# Editing a minibinder against the XMRV RNase H domain

A site that mixes exposed hydrophobic side chains with charged groups poses a chemical problem: a binder has to cover the former without leaving the latter short of water or polar partners. The site examined here lay on the RNase H type-1 domain of the Gag-Pol polyprotein from xenotropic MuLV-related virus (XMRV), and the binder was a 67-residue, three-helix protein. All structures and binding outcomes were computed, and none was measured.

Target sequence: PDADYTWYTDGSSFLQEGQRRAGAAVTTETEVIWARALPAGTSAQRAELIALTQALKMAEGKKLNVYTDSRYAFATAHVHGEIYRRRGLLTSEGREIKNKNEILALLKALFLPKRLSIIHCPGHQKGNSAEARGNRMADQAAREAAM

Starting binder: QESEEEDAELREFADDFFAEYEGRLSKEEQRELLRALMRKAGIPVVDVPPFTKEYLFFLLKKIMERQ

Each trial edited the best binder so far, called the parent, and was compared with it.

## Trial 1: Arg24→Ile

Binder Arg24, on helix 1, formed a salt bridge with target Glu93, lay near the like-charged Arg95 and hydrogen-bonded to Arg87 through its own backbone. Introducing isoleucine gave no shift in predicted binding, and the parent was kept. Ile24 packed against target Leu90, Thr91 and Ser92, perhaps offsetting the lost polar contacts.

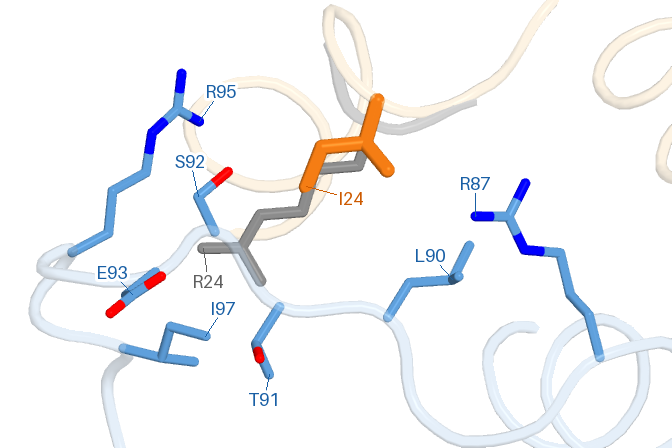
Arg24→Ile, with the old side chain in gray, the new in orange, and target residues including Leu90, Glu93 and Arg95 in blue. In every panel, a dashed line is a polar contact in that particular model; only those that persist from model to model count as bonds in the text.

## Trial 2: Ile63→Gln

On helix 3, binder Ile63 rested against target Phe74. With glutamine, predicted affinity went up, and this design became the parent. Gln63 kept the Phe74 contact while adding packing and a hydrogen bond with target His78. Its amide probably suited this histidine in a way that a hydrocarbon could not.

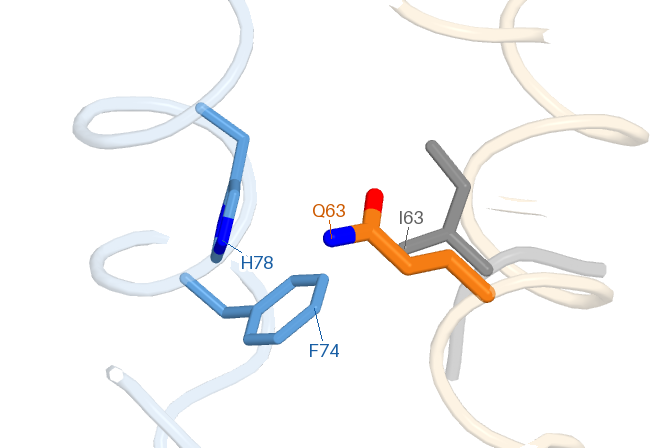
Ile63→Gln beside target Phe74 and His78.

## Trial 3: Tyr21→Glu

Binder Tyr21, on helix 1, touched target His80, Ile83 and Leu90, hydrogen-bonding to His80 and the Leu90 backbone. The change to glutamate was neutral for modelled binding and was set aside. Glu21 lay against target His80 and Thr91, suggesting that the ring was dispensable.

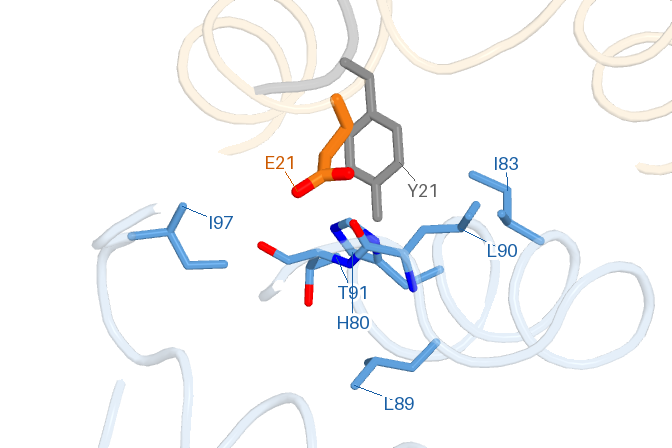
Tyr21→Glu with target His80, Ile83, Leu90 and Thr91.

## Trial 4: Gln67→Trp

The binder's C-terminal Gln67 contacted target Phe74 and Ile119 and hydrogen-bonded to the His120 backbone. Introducing tryptophan brought a decline in predicted binding, so glutamine stayed. Trp67 touched target Pro1, Ser117 and Ile119 and hydrogen-bonded to target Tyr67, apparently a poor exchange for the His120 bond.

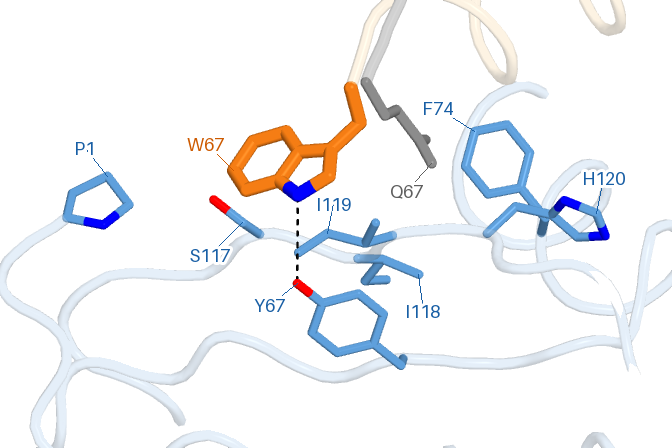
Gln67→Trp with target Pro1, Tyr67, Ile119 and His120.

## Trial 5: Glu9→Ile

Binder Glu9, on helix 1, lay against target Arg71 and hydrogen-bonded to its backbone. Computed affinity was flat with isoleucine, and the parent stood. Ile9 packed against target Tyr72 instead, which may have compensated.

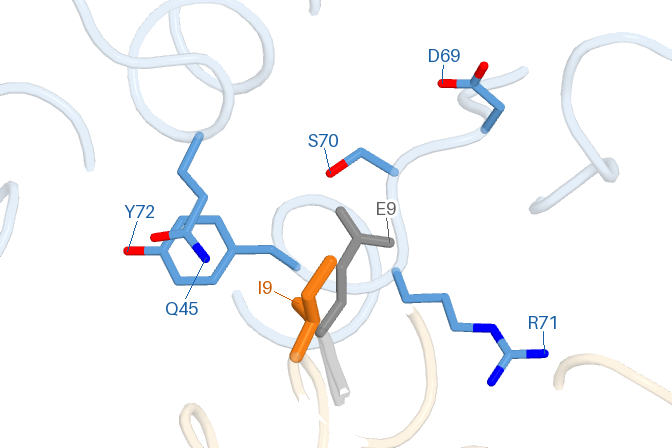
Glu9→Ile near target Arg71 and Tyr72.

## Trial 6: Ala36→Trp

On helix 2, binder Ala36 sat against target Glu82. The change to tryptophan hurt predicted binding severely and was discarded. Trp36 reached target His78 as well as Glu82, but binder Glu9 and Leu10 lost their packing with target Arg71. The bulky ring probably shifted how the binder sat.

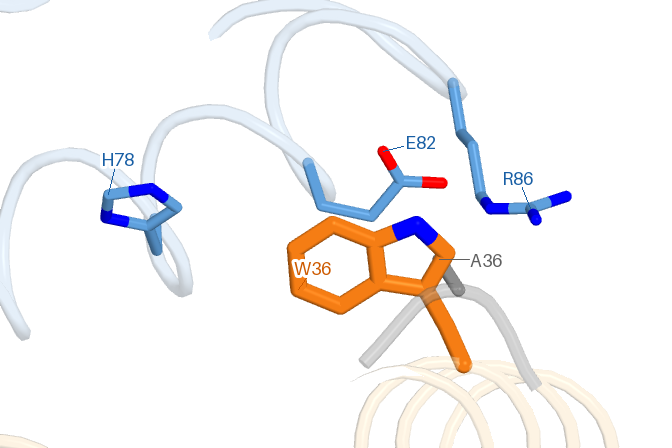
Ala36→Trp with target His78, Glu82 and Arg86.

## Trial 7: Leu10→Gln + Glu12→Tyr + Gln67→Leu

On helix 1, binder Leu10 touched target Arg71, while binder Glu12 hydrogen-bonded to target Gln45 and paired with Lys98. The binder's terminal Gln67 engaged target Phe74, Ile119 and His120. Introducing all three edits produced a large decline in predicted binding, and none was kept. The complex could not be modelled reliably, so contacts offered no explanation.

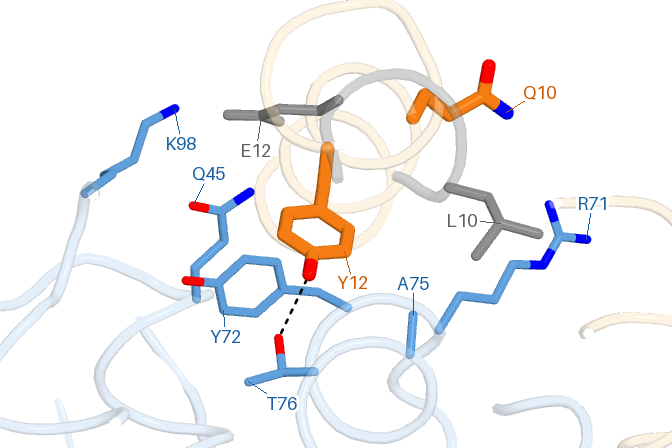
Glu12→Tyr and Leu10→Gln with target Gln45, Arg71, Tyr72 and Lys98.

## Trial 8: Glu20→Gly + Leu34→Met + Met64→Ile

Binder Glu20, on helix 1, touched target Thr91, Ser92 and Ile97 and hydrogen-bonded to the Ser92 backbone. Binder Leu34, on helix 2, had no consistent partner, and Met64, on helix 3, met target Arg71, Phe74 and His120. Predicted affinity rose, and all three edits were carried forward.

Gly20 only grazed target Ile97, Met34 stayed off the interface, and Ile64 kept methionine's partners. Binder Asp16 gained a hydrogen bond to target Tyr72. The less flexible isoleucine may have suited its patch, but no edit's contribution was isolated.

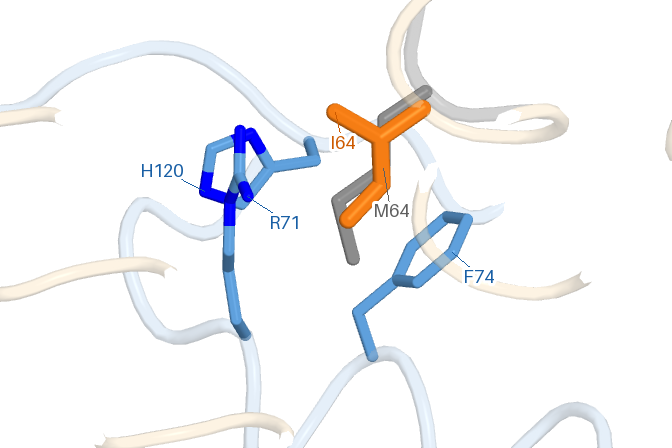
Met64→Ile with target Arg71, Phe74 and His120.

## Trial 9: Ala14→Leu + Tyr21→Glu

On binder helix 1, Ala14 made no lasting target contact, while Tyr21 touched target His80, Leu90 and Ile97. The paired change helped modelled binding slightly and entered the parent. Leu14 also lacked a partner, and Glu21 met target His80 and Arg95. Binder Lys40 regained a salt bridge with target Glu82. Tyr21→Glu alone had been neutral in an earlier parent, so the source of the gain remained uncertain.

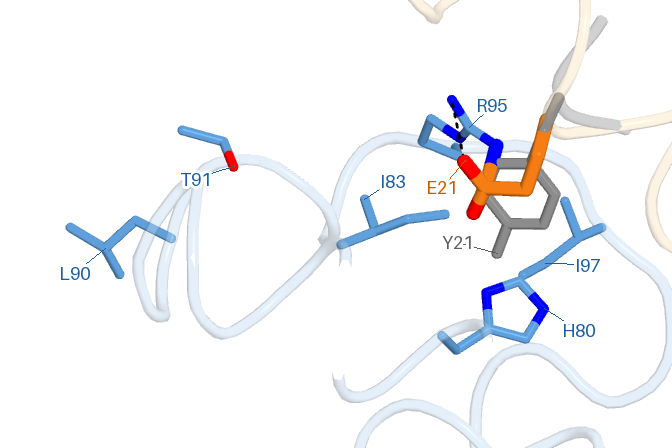
Tyr21→Glu with target His80, Leu90, Arg95 and Ile97.

## Trial 10: Lys40→Arg

Binder Lys40, on helix 2, hydrogen-bonded to target His78 and formed a salt bridge with Glu82. Introducing arginine weakened predicted binding, so lysine stayed. Arg40 kept the bridge and bonded to the His78 backbone, but approached target Arg85, where repulsion was a plausible cost.

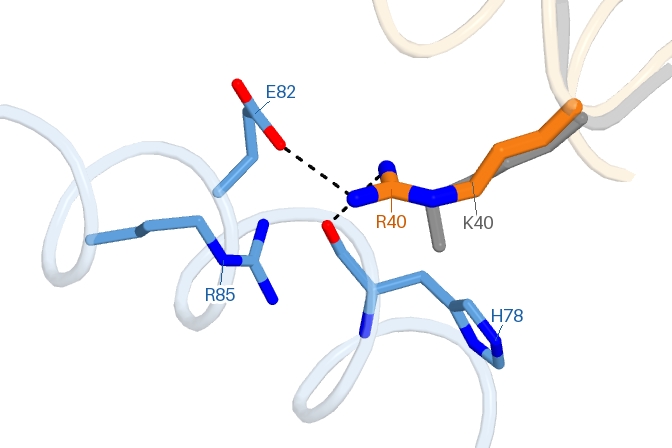
Lys40→Arg with target His78, Glu82 and Arg85.

## Trial 11: Arg24→Val

Binder Arg24 now hydrogen-bonded with target Arg87 and Thr91 and pressed against Arg95. Computed affinity edged up with valine, which was adopted. Val24 kept its backbone bond to target Arg87 and packed against Leu90 and Glu93. Relief of charge repulsion may have helped, although the neutral isoleucine trial suggested a small, context-dependent effect.

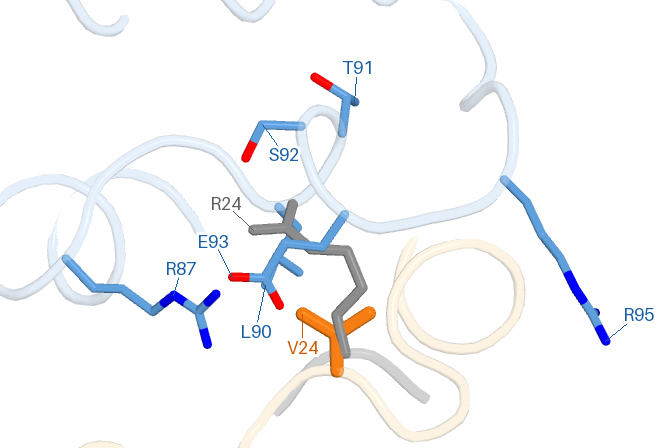
Arg24→Val with target Arg87, Leu90, Glu93 and Arg95.

## Trial 12: Leu56→Val

Binder Leu56, on helix 3, had no regular target partner. The change to valine hurt predicted binding slightly and was dropped. Val56 only brushed target Val79, while binder Glu12 and Asp16 lost contacts with target Tyr72, possibly through altered packing within the binder.

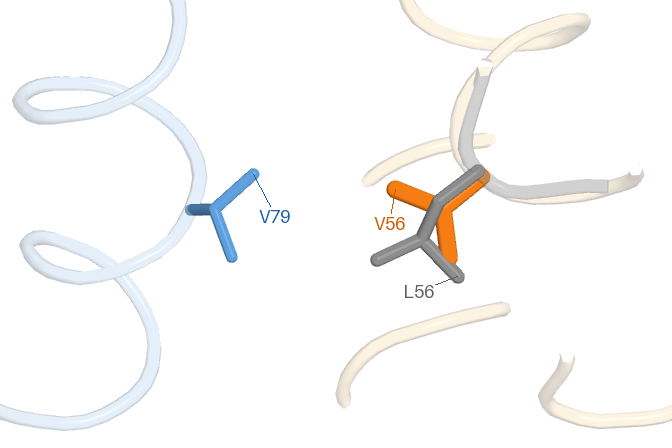
Leu56→Val near target Val79.

## Trial 13: Val24→Arg + Ala36→Ser + Phe57→Glu

In the binder, Val24 contacted target Arg87, Leu90 and Glu93, Ala36 touched target Glu82, and Phe57, on helix 3, lacked a stable target contact. Introducing these edits lowered predicted binding, and the parent was retained. Arg24 returned beside target Arg95, Ser36 hydrogen-bonded to target Glu82, and Glu57 found no partner. Renewed repulsion or disturbed internal packing could have contributed, but the effects were inseparable.

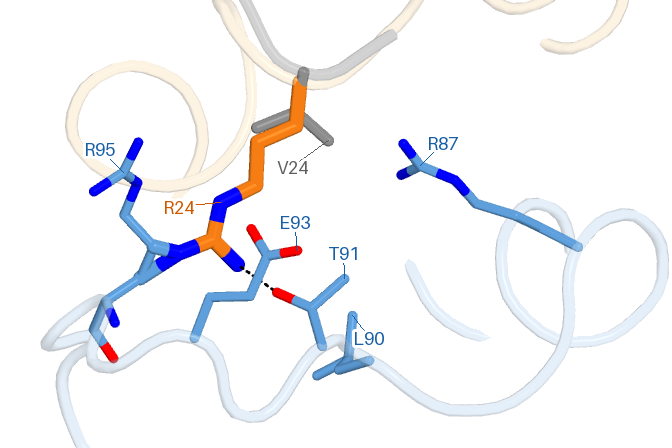
Val24→Arg with target Arg87, Thr91 and Arg95.

## Trial 14: Glu21→Val

In this parent, binder Glu21 rested against target Leu90. Predicted affinity stayed level with valine, and glutamate was kept. Val21 touched the same leucine, suggesting that charge mattered little here.

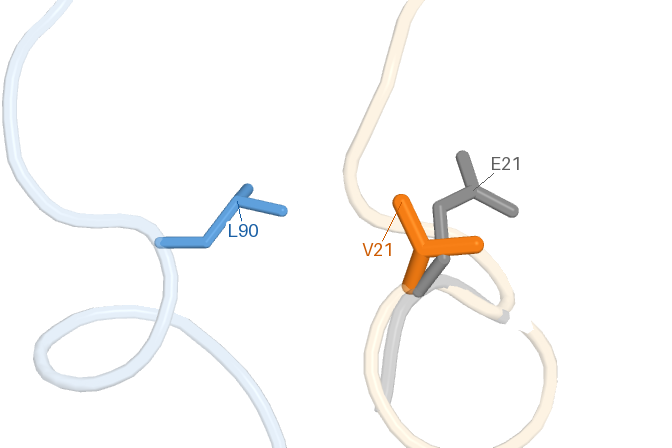
Glu21→Val beside target Leu90.

## Trial 15: Glu21→Phe + Val24→Lys + Leu60→Ile

Binder Glu21 and Val24 both touched target Leu90, with Val24 also engaging Arg87 and Glu93. Binder Leu60, on helix 3, covered target Ala75 and Val79. The combined change was neutral for computed binding and was not adopted.

Phe21 met target His80, Ile83, Glu93 and Gly94, Lys24 kept only the backbone bond to target Arg87, and Ile60 added target Phe74. Lost packing between helix 1 and target Arg71 may have cancelled any gains.

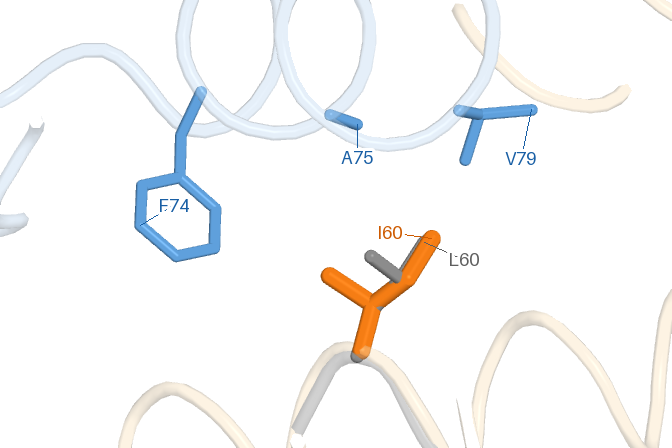
Leu60→Ile with target Phe74, Ala75 and Val79.

## Trial 16: Glu12→Leu

Binder Glu12 hydrogen-bonded to target Gln45, touched Tyr72 and formed a salt bridge with Lys98. Introducing leucine left predicted binding about the same, and the parent stood. Leu12 packed against target Gln45 and Tyr72, so nonpolar contact apparently could replace the polar bonds.

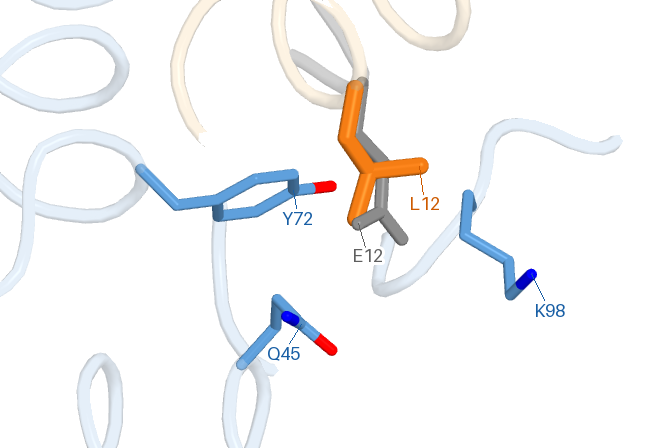
Glu12→Leu with target Gln45, Tyr72 and Lys98.

## Trial 17: Leu10→Tyr

Binder Leu10 lay against target Arg71. Modelled affinity went down with tyrosine, which was rejected. Tyr10 kept Arg71 and added target Ala75, but binder Glu12 and Asp16 lost contacts with target Tyr72. The larger ring may have displaced helix 1.

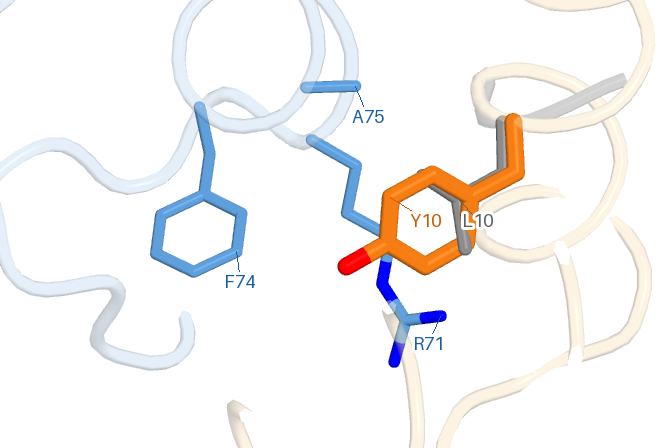
Leu10→Tyr with target Arg71, Phe74 and Ala75.

## Trial 18: Gln67→Phe

Binder Gln67 touched target Ile119 and hydrogen-bonded to the His120 backbone. The change to phenylalanine hurt predicted binding greatly and was discarded. Phe67 held no persistent contact, and binder Glu9 lost interactions with target Arg71 and Tyr72. As with tryptophan, the result suggested that the glutamine amide had anchored the terminus.

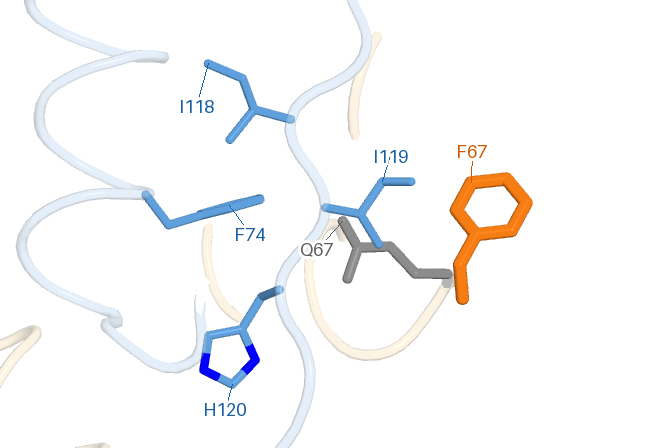
Gln67→Phe with target Phe74, Ile119 and His120.

## Trial 19: Glu22→Gly

Binder Glu22, near the end of helix 1, formed a salt bridge with target Arg95. Introducing glycine improved predicted binding, and the edit was kept. Gly22 had no consistent partner, but the backbones of binder Phe18 and Ala19 now hydrogen-bonded to Arg95, and binder Asp7 paired with target Arg71. Removing the side chain may have let Arg95 settle against the binder's main chain.

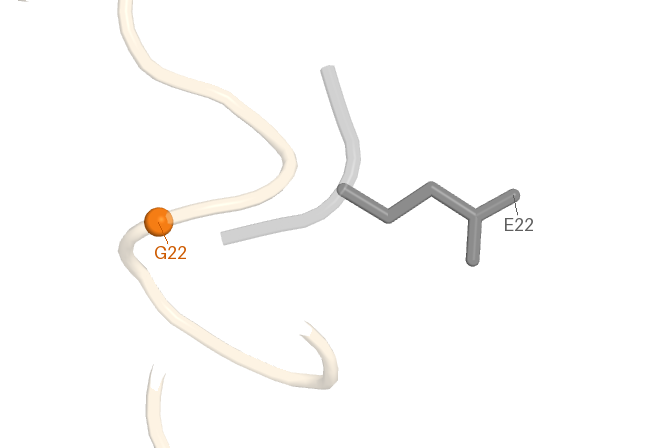
Glu22→Gly, with the old binder laid onto the new pose and no target residue near enough to be drawn.

## The resulting design

The best design came from trial 19 and carried Ala14→Leu + Glu20→Gly + Tyr21→Glu + Glu22→Gly + Arg24→Val + Leu34→Met + Ile63→Gln + Met64→Ile. Its interface was modelled confidently, and its predicted binding was far better than the starting design's.

Final binder: QESEEEDAELREFLDDFFAGEGGVLSKEEQRELMRALMRKAGIPVVDVPPFTKEYLFFLLKKQIERQ

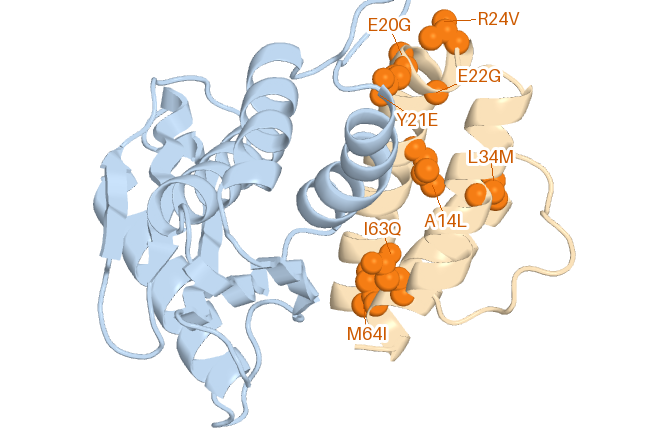
The final complex, with the target in pale blue, the binder in pale orange and side chains that differ from the start as orange spheres.

## What the predictions favored

The modelled interface had a hydrophobic center, where binder Phe13, Phe17, Leu33 and Leu60 together covered target Tyr72, Ala75, Val79, His80 and Ile83. None was edited alone, so their importance was inferred from contacts. Alongside, binder Glu6 and Asp7 paired with target Arg71, and binder Glu29 and Glu32 with target Arg87 and Arg86, respectively.

Around this center, the predictions favored glutamine at binder positions 63 and 67, hydrogen-bonding to target His78 and the His120 backbone, with nonpolar Ile64 between them. They also favored leucine at 10, a small alanine at 36 and lysine at 40. Facing the target's Arg95 loop, they preferred glycine at 22 and, slightly, valine at 24. Binder positions 9, 12 and 21 tolerated both acidic and nonpolar side chains.

The choices to avoid were aromatic rings at binder positions 10, 36 and 67, arginine at 40 near target Arg85 and, more mildly, valine at 56.